Student: The target is coenzyme PQQ synthesis D from Oscillatoriales: MNISFTQKVVLTDNFFLAEDEGGIFIVNAQQEGQDFLLDDVAAQMLFALVGSDSIQEAYEDILELEEVDPEVFKNDLLEYIEDLKNDGIIKIIHQKDKLYQEDMVS

The starting design is a 69-residue minibinder: PNIYREVHSEKQGIDRVYAYGENVEDVEVEVLENGNVLILLFYKSRKVIVFEYDDGKFKLVDEFILPQQ

Predicted complex (target, then binder):
């Protein structure tokens, strides 16, 4: 995993979140019938990630609220981020975007 | 920034809708006469996507582009 804790996580345009009596849903904004109900831990991690300015902030916020092993939780959080990224639910914003990459030669 | 709308429906169990995408400009909700909830996602591209929520189900019911102003 090549994820830096100084990076920021955002929810992609392809999804929105909704809360009903059953919990938190991730809903595909582009395709009917592709929604996921999150368990409480997954929902807590996702909201901390998208609501924070960095992964580090989300990590620290959860550690303050929960009695968990920091190294175990760190690994769980990173695995969750990778899963969300691979499913297209989130993207990671780097501190410095690529500005000058004109490298296409046909 | 976090964008959300509270839903005030006595018939439907949905409480909130959140839109966090960087290209999402706004979200609106409206409770219909039949009690179902419309969810409108407004994109910076001026695209609008409309869902109808009914008892845990999200149905895509419309998609259109707002006129330029």
């Amino acid at each position: 995993m090549n994820i830096s804790f100084t990076q920021k996580v955002v929810l992609t345009d392809n999804f929105f979140l909704a809360e009903d009596e059953g919990g938190i849903f991730i809903v595909n904004a582009q395709q009917e019938g592709q929604d996921f109900l999150l368990d409480d831990v997954a929902a807590q991690m996702l909201f901390a990630l998208v609501g924070s300015d960095s992964i580090q902030e989300a990590y620290e916020d959860i550690l303050e609220l929960e009695e968990v092993d920091p190294e175990v939780f760190k690994n769980d959080l990173l695995e969750y981020i990778e899963d969300l990224k691979n499913d297209g639910i989130i993207k990671i914003i780097h501190q410095k975007d690529k500005l000058y990459q004109e490298d296409m030669v046909s | 920034p976090n964008i959300y709308r509270e839903v005030h429906s006595e018939k439907q169990g949905i409480d909130r809708v959140y839109a966090y995408g960087e290209n999402v400009e706004d979200v609106e909700v409206e409770v219909l006469e039949n009690g179902n909830v419309l969810i409108l996602l407004f994109y910076k591209s001026r695209k609008v996507i409309v869902f109808e929520y009914d008892d845990g189900k999200f149905k895509l019911v419309d998609e259109f582009i707002l006129p330029q102003q």

Where do they meet?

Tutor: The binder's second strand pairs with the target strand carrying Leu17 and Glu19. The following binder loop lies by target Leu11 and Asp13, and later strands cover target Phe16, Ala18, Val27 and Ala29. All structures and outcomes here are computed predictions, untested by experiment.

Student: What does Leu60Pro do in the binder's sixth strand?

Tutor: The mutant scores level with the start. Leucine only grazes target Gln30 and Glu32, and proline still grazes the latter, so there seems little to lose.

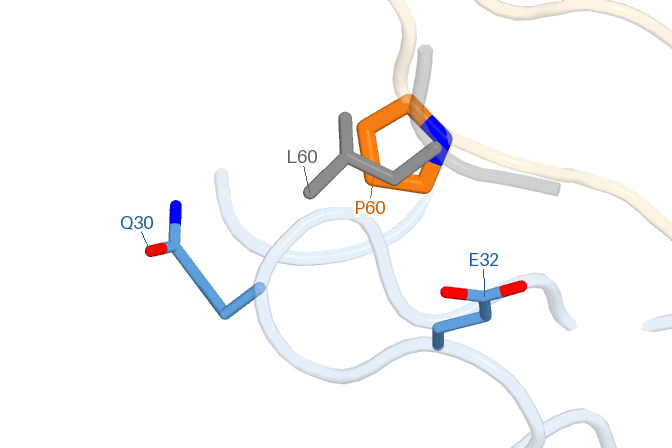
Leu60Pro, with the old side chain gray, the new one orange, and target Gln30 and Glu32 blue. Throughout, dashed lines are the polar contacts of just the one model drawn; some don't hold up in repeat predictions, and the text doesn't count them.

Student: And Leu60Arg?

Tutor: Another tie. Arginine adds a hydrogen bond to the backbone of target Ala29, without evident benefit, so Leu60 stays.

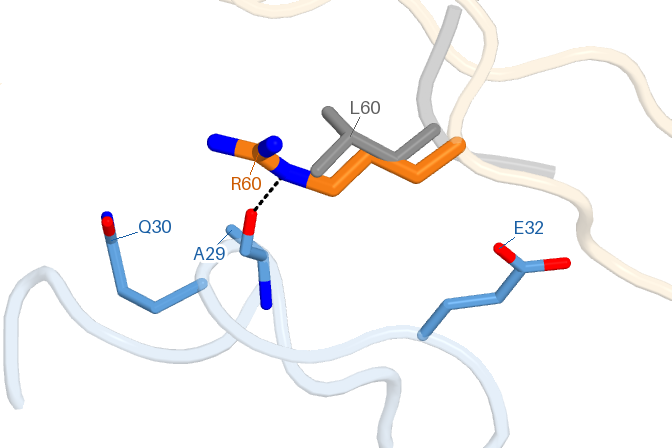
Leu60Arg beside target Ala29, Gln30 and Glu32.

Student: What about Gly13Phe, in the loop before the second strand?

Tutor: It is far inferior by the score. Glycine's backbone hydrogen bond with target Glu21 disappears, and phenylalanine merely brushes target Asp20 and Glu21. The loop may need glycine's flexibility or small size.

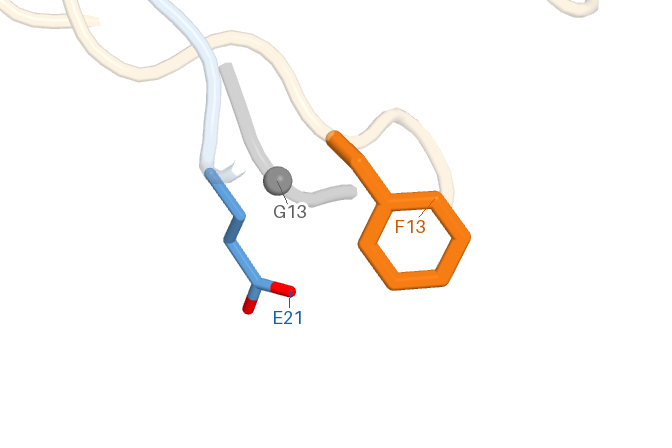
Gly13Phe beside target Glu21.

Student: How does Asn23Gln fare, in the loop after that strand?

Tutor: By the score, it is far inferior. Asparagine rests against target Asp13 and hydrogen-bonds to it, whereas the mutant cannot be placed reliably on the target. Glutamine keeps the amide, so its extra length may spoil the fit.

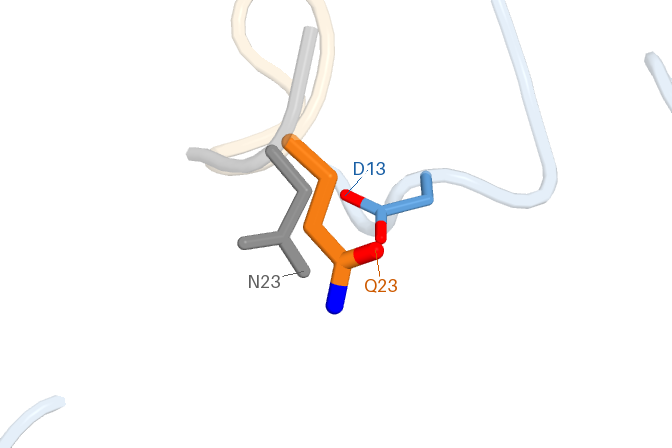
Asn23Gln laid onto the earlier design's pose, with target Asp13.

Student: What happens with Ile49Ala, in the fifth strand?

Tutor: The score is about unchanged. Isoleucine leans on target Ala29 and alanine makes no lasting contact, which suggests that this packing is dispensable.

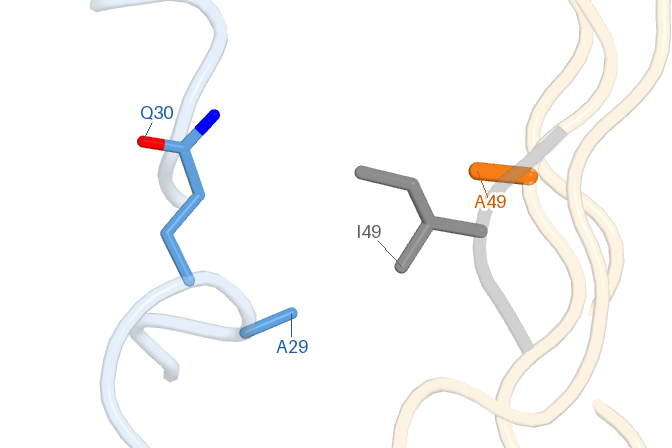
Ile49Ala near target Ala29 and Gln30.

Student: And Phe58Ser, in the sixth?

Tutor: That mutant is far inferior by the score. Phenylalanine covers target Phe16, Ala18 and Val27; with serine, no dependable binding arrangement emerges. A small polar side chain probably leaves this hydrophobic patch unfilled.

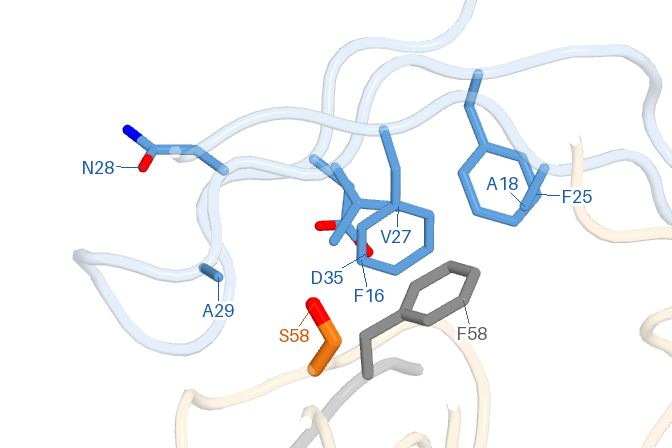
Phe58Ser with target residues including Phe16, Ala18, Phe25 and Val27.

Student: What does Val24Asn do in the third strand?

Tutor: It makes the design far inferior by the score. Valine hardly reaches target Asp13, yet the mutant's placement becomes uncertain. The contacts don't explain this; perhaps valine, which favors strands, supports the neighboring loop.

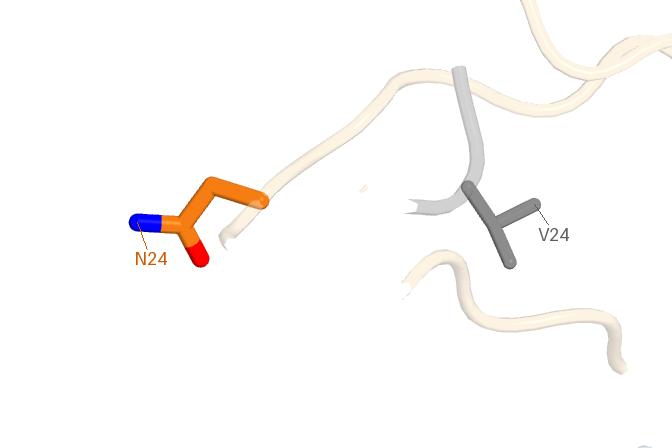
Val24Asn laid onto the earlier design's pose, with no target residue close enough to draw.

Student: And Leu40Ile, in the fourth?

Tutor: It scores about the same. Neither side chain holds a contact with the target. Binder Tyr53 gains packing against target Asp20, but the start remains the working design.

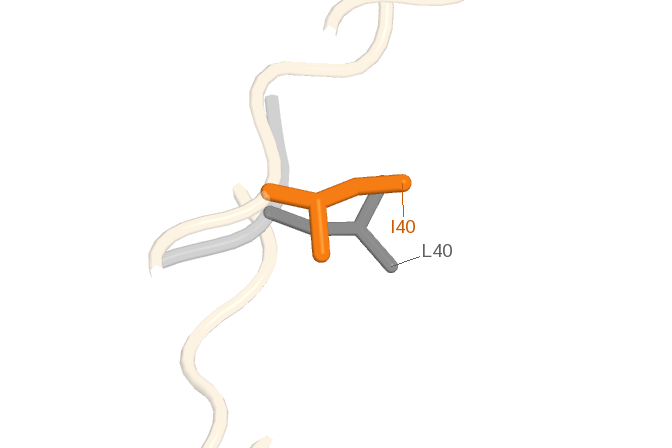
Leu40Ile, with no target residue within drawing range.

Student: How about Phe51Val, in the fifth strand?

Tutor: This mutant is superior by the score and becomes the working design. Both residues touch target Phe16 and Ala29, so the contacts alone don't explain the gain. Valine may fit more easily, or its branched shape may suit the strand.

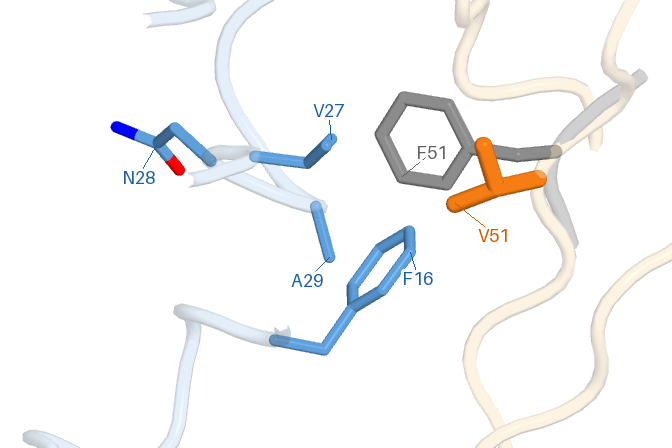
Phe51Val with target Phe16, Val27, Asn28 and Ala29.

Student: What comes of Tyr18Lys, in the second strand?

Tutor: The score puts it far inferior to the working design. Lysine keeps tyrosine's backbone pairing with target Leu17 and its packing against target Leu17 and Phe47, and turns a hydrogen bond to target Glu19 into a salt bridge. Binder Ala19 also gains contact with target Leu17. However, binder Tyr20 loses its hold on target Leu11, Leu17 and Phe47, so the ring at 18 may help seat that nearby tyrosine.

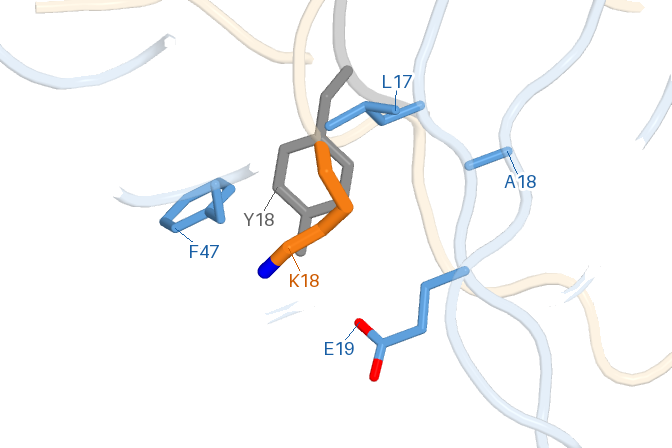
Tyr18Lys with target Leu17, Ala18, Glu19 and Phe47.

Student: And Asp15Leu, along the same strand?

Tutor: Superior by the score, so it joins Phe51Val in the working design. Aspartate pairs through its backbone with target Glu19, but brings two negative charges together. Leucine only skims target Ala18, Glu19 and Asp20. Relieving the repulsion plausibly outweighs losing that pairing, along with binder Gly13's bond to target Glu21 and binder Glu22's salt bridge to target Lys91.

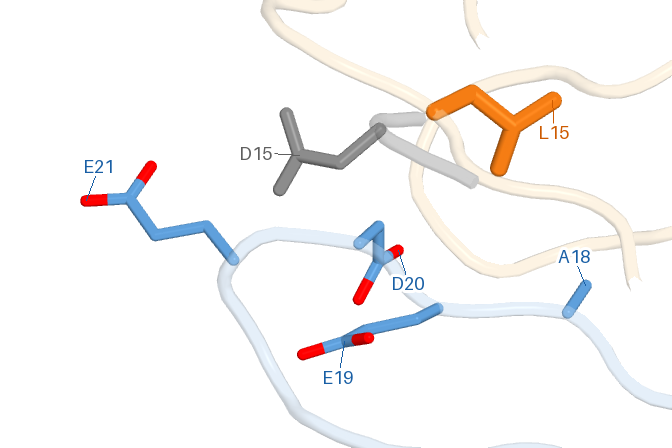
Asp15Leu with target Ala18, Glu19, Asp20 and Glu21.

Student: What about Ile14Leu, next door?

Tutor: The score hardly moves. Both isomers make only glancing contact with target Glu19 and Asp20, and isoleucine stays.

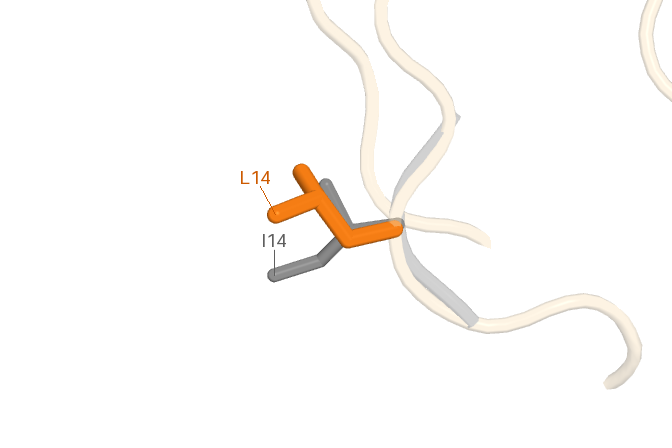
Ile14Leu, with no target residue near enough to show.

Student: And Leu41Ile, in the fourth strand?

Tutor: It ties with the working design. Either side chain sits against target Phe16, which apparently accepts both hydrophobic shapes.

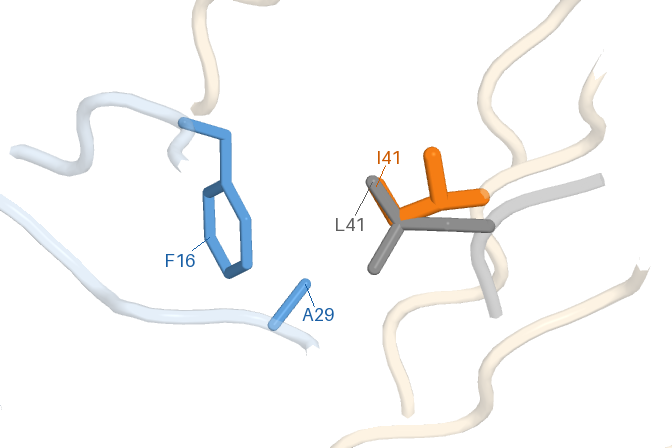
Leu41Ile beside target Phe16 and Ala29.

Student: What does Gly56Met do, in the loop before the sixth strand?

Tutor: It leaves the score level. Glycine lies at the fringe of target Asp20, Phe25 and Asp35. Methionine settles against target Phe25, but the added contact brings no clear advantage and is not kept.

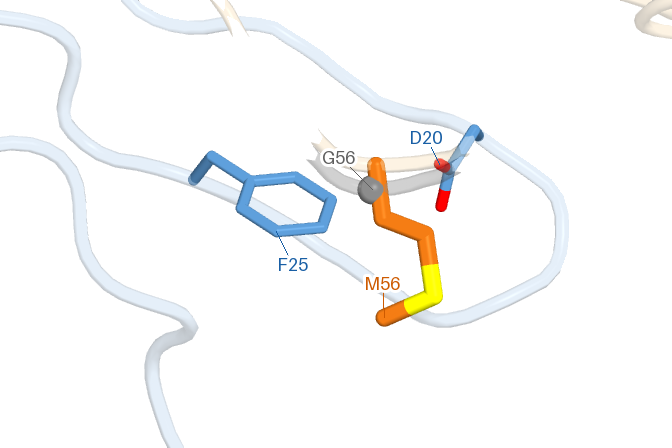
Gly56Met beside target Asp20 and Phe25.

Student: How does Gly21Phe fare, in the loop after the second strand?

Tutor: It is inferior by the score. Glycine lightly touches target Leu11 and Asp13, while phenylalanine finds no stable partner. Binder Tyr20 loses target Phe47, and binder Glu22 and Asn23 lose backbone hydrogen bonds to target Asp13. The bulky ring probably displaces the loop.

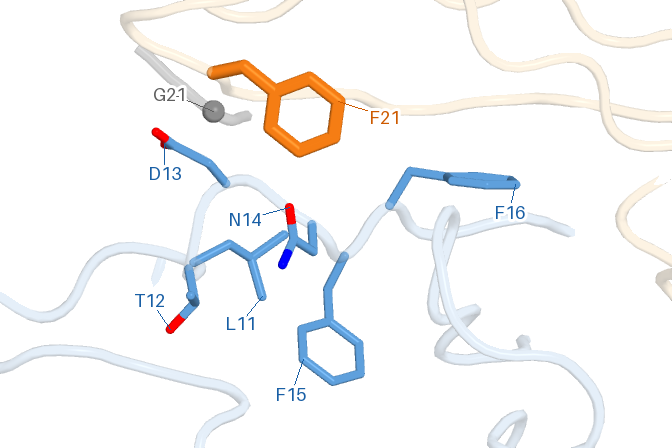
Gly21Phe with the target stretch from Leu11 to Phe16.

Student: And Tyr20Ile, beside it?

Tutor: By the score, that is inferior too. Tyrosine spans target Leu11, Leu17, Phe47 and Val50, whereas isoleucine reaches only the last. Binder Glu22, Asn23 and Tyr43 also lose hydrogen bonds to target Asp13, suggesting that the broad ring anchors this region.

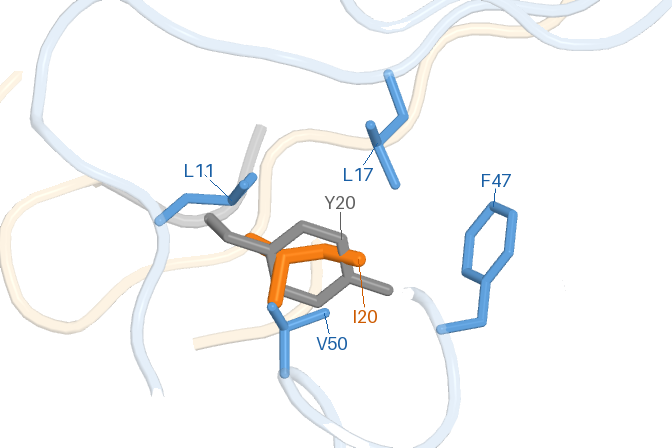
Tyr20Ile with target Leu11, Leu17, Phe47 and Val50.

Student: What happens with Gly21Ser?

Tutor: The mutant is superior by the score and becomes the working design. Serine nestles against target Leu11 and Asp13, which glycine only brushes, and binder Tyr20 gains backbone pairing with target Leu11. Binder Glu22 trades its backbone bond to target Asp13 for a salt bridge with target Lys91 and packing against target Ile93. A small side chain seems to fill space that cannot hold phenylalanine.

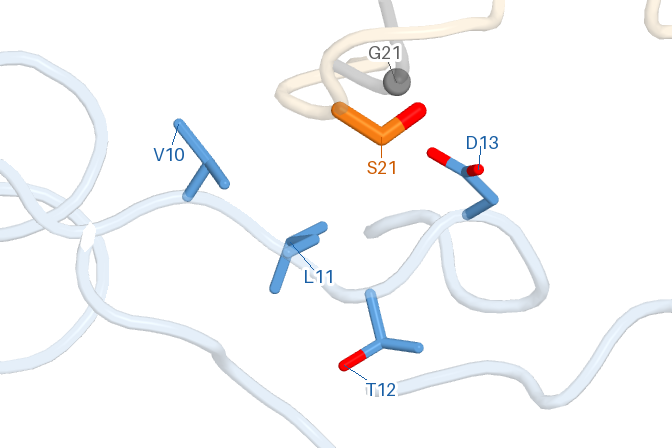
Gly21Ser with target Val10, Leu11, Thr12 and Asp13.

Student: And Phe58Tyr, back in the sixth strand?

Tutor: The two score alike, so phenylalanine stays. In the working design it contacts target Phe16, Ala18, Phe25, Val27 and Asp35. Tyrosine gives up target Phe25 and Asp35, and binder Tyr18 loses its hydrogen bond to target Glu19. Given the serine result, a ring over the remaining patch appears to be what matters.

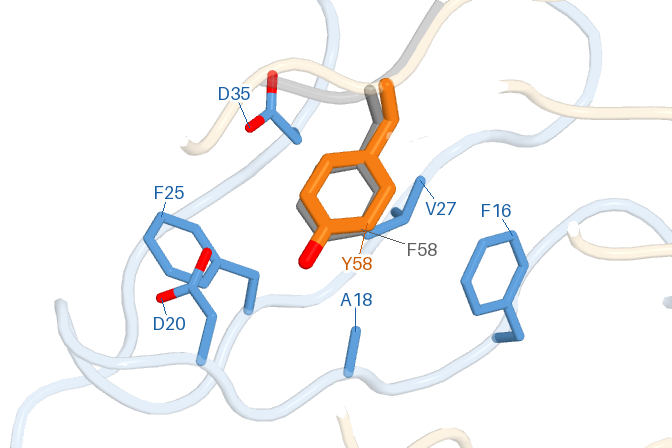
Phe58Tyr with target Phe16, Ala18, Asp20, Phe25, Val27 and Asp35.

Student: Which design is best overall?

Tutor: Asp15Leu+Gly21Ser+Phe51Val, which is far superior to the start by the score and has a confidently predicted interface. Its sequence is: PNIYREVHSEKQGILRVYAYSENVEDVEVEVLENGNVLILLFYKSRKVIVVEYDDGKFKLVDEFILPQQ

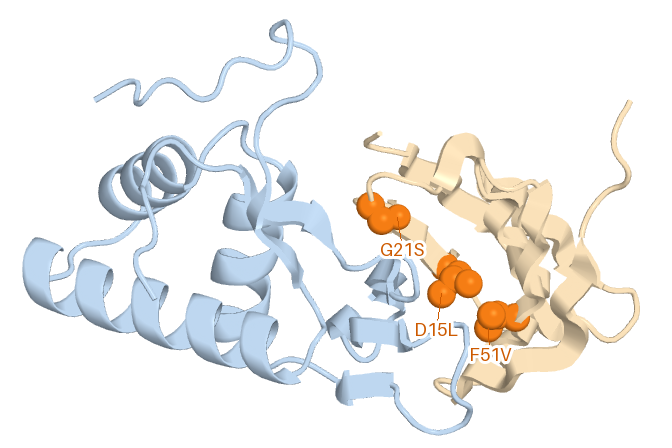
The final complex, with the target pale blue, the binder pale orange, and side chains that differ from the start as orange spheres.

Student: So what does this target want from a binder?

Tutor: The predictions favor backbone pairing with target Leu17 and Glu19, flanked by aromatic rings: binder Tyr18 and Tyr20 over target Leu17 and Phe47, and phenylalanine or tyrosine at binder position 58 over target Phe16, Ala18 and Val27. Elsewhere on the binder, they favor compact valine at 51, uncharged leucine at 15, and small serine at 21, with Asn23 hydrogen-bonding to target Asp13.

They disfavor an acidic residue at 15 beside target Glu19, bulky rings at binder positions 13 and 21, a longer amide at 23, asparagine in place of Val24, and removal of the rings at 18, 20 or 58. Binder positions 14, 40, 41, 49, 56 and 60 tolerate the substitutions tried, but an extra contact at the rim does not by itself improve predicted binding.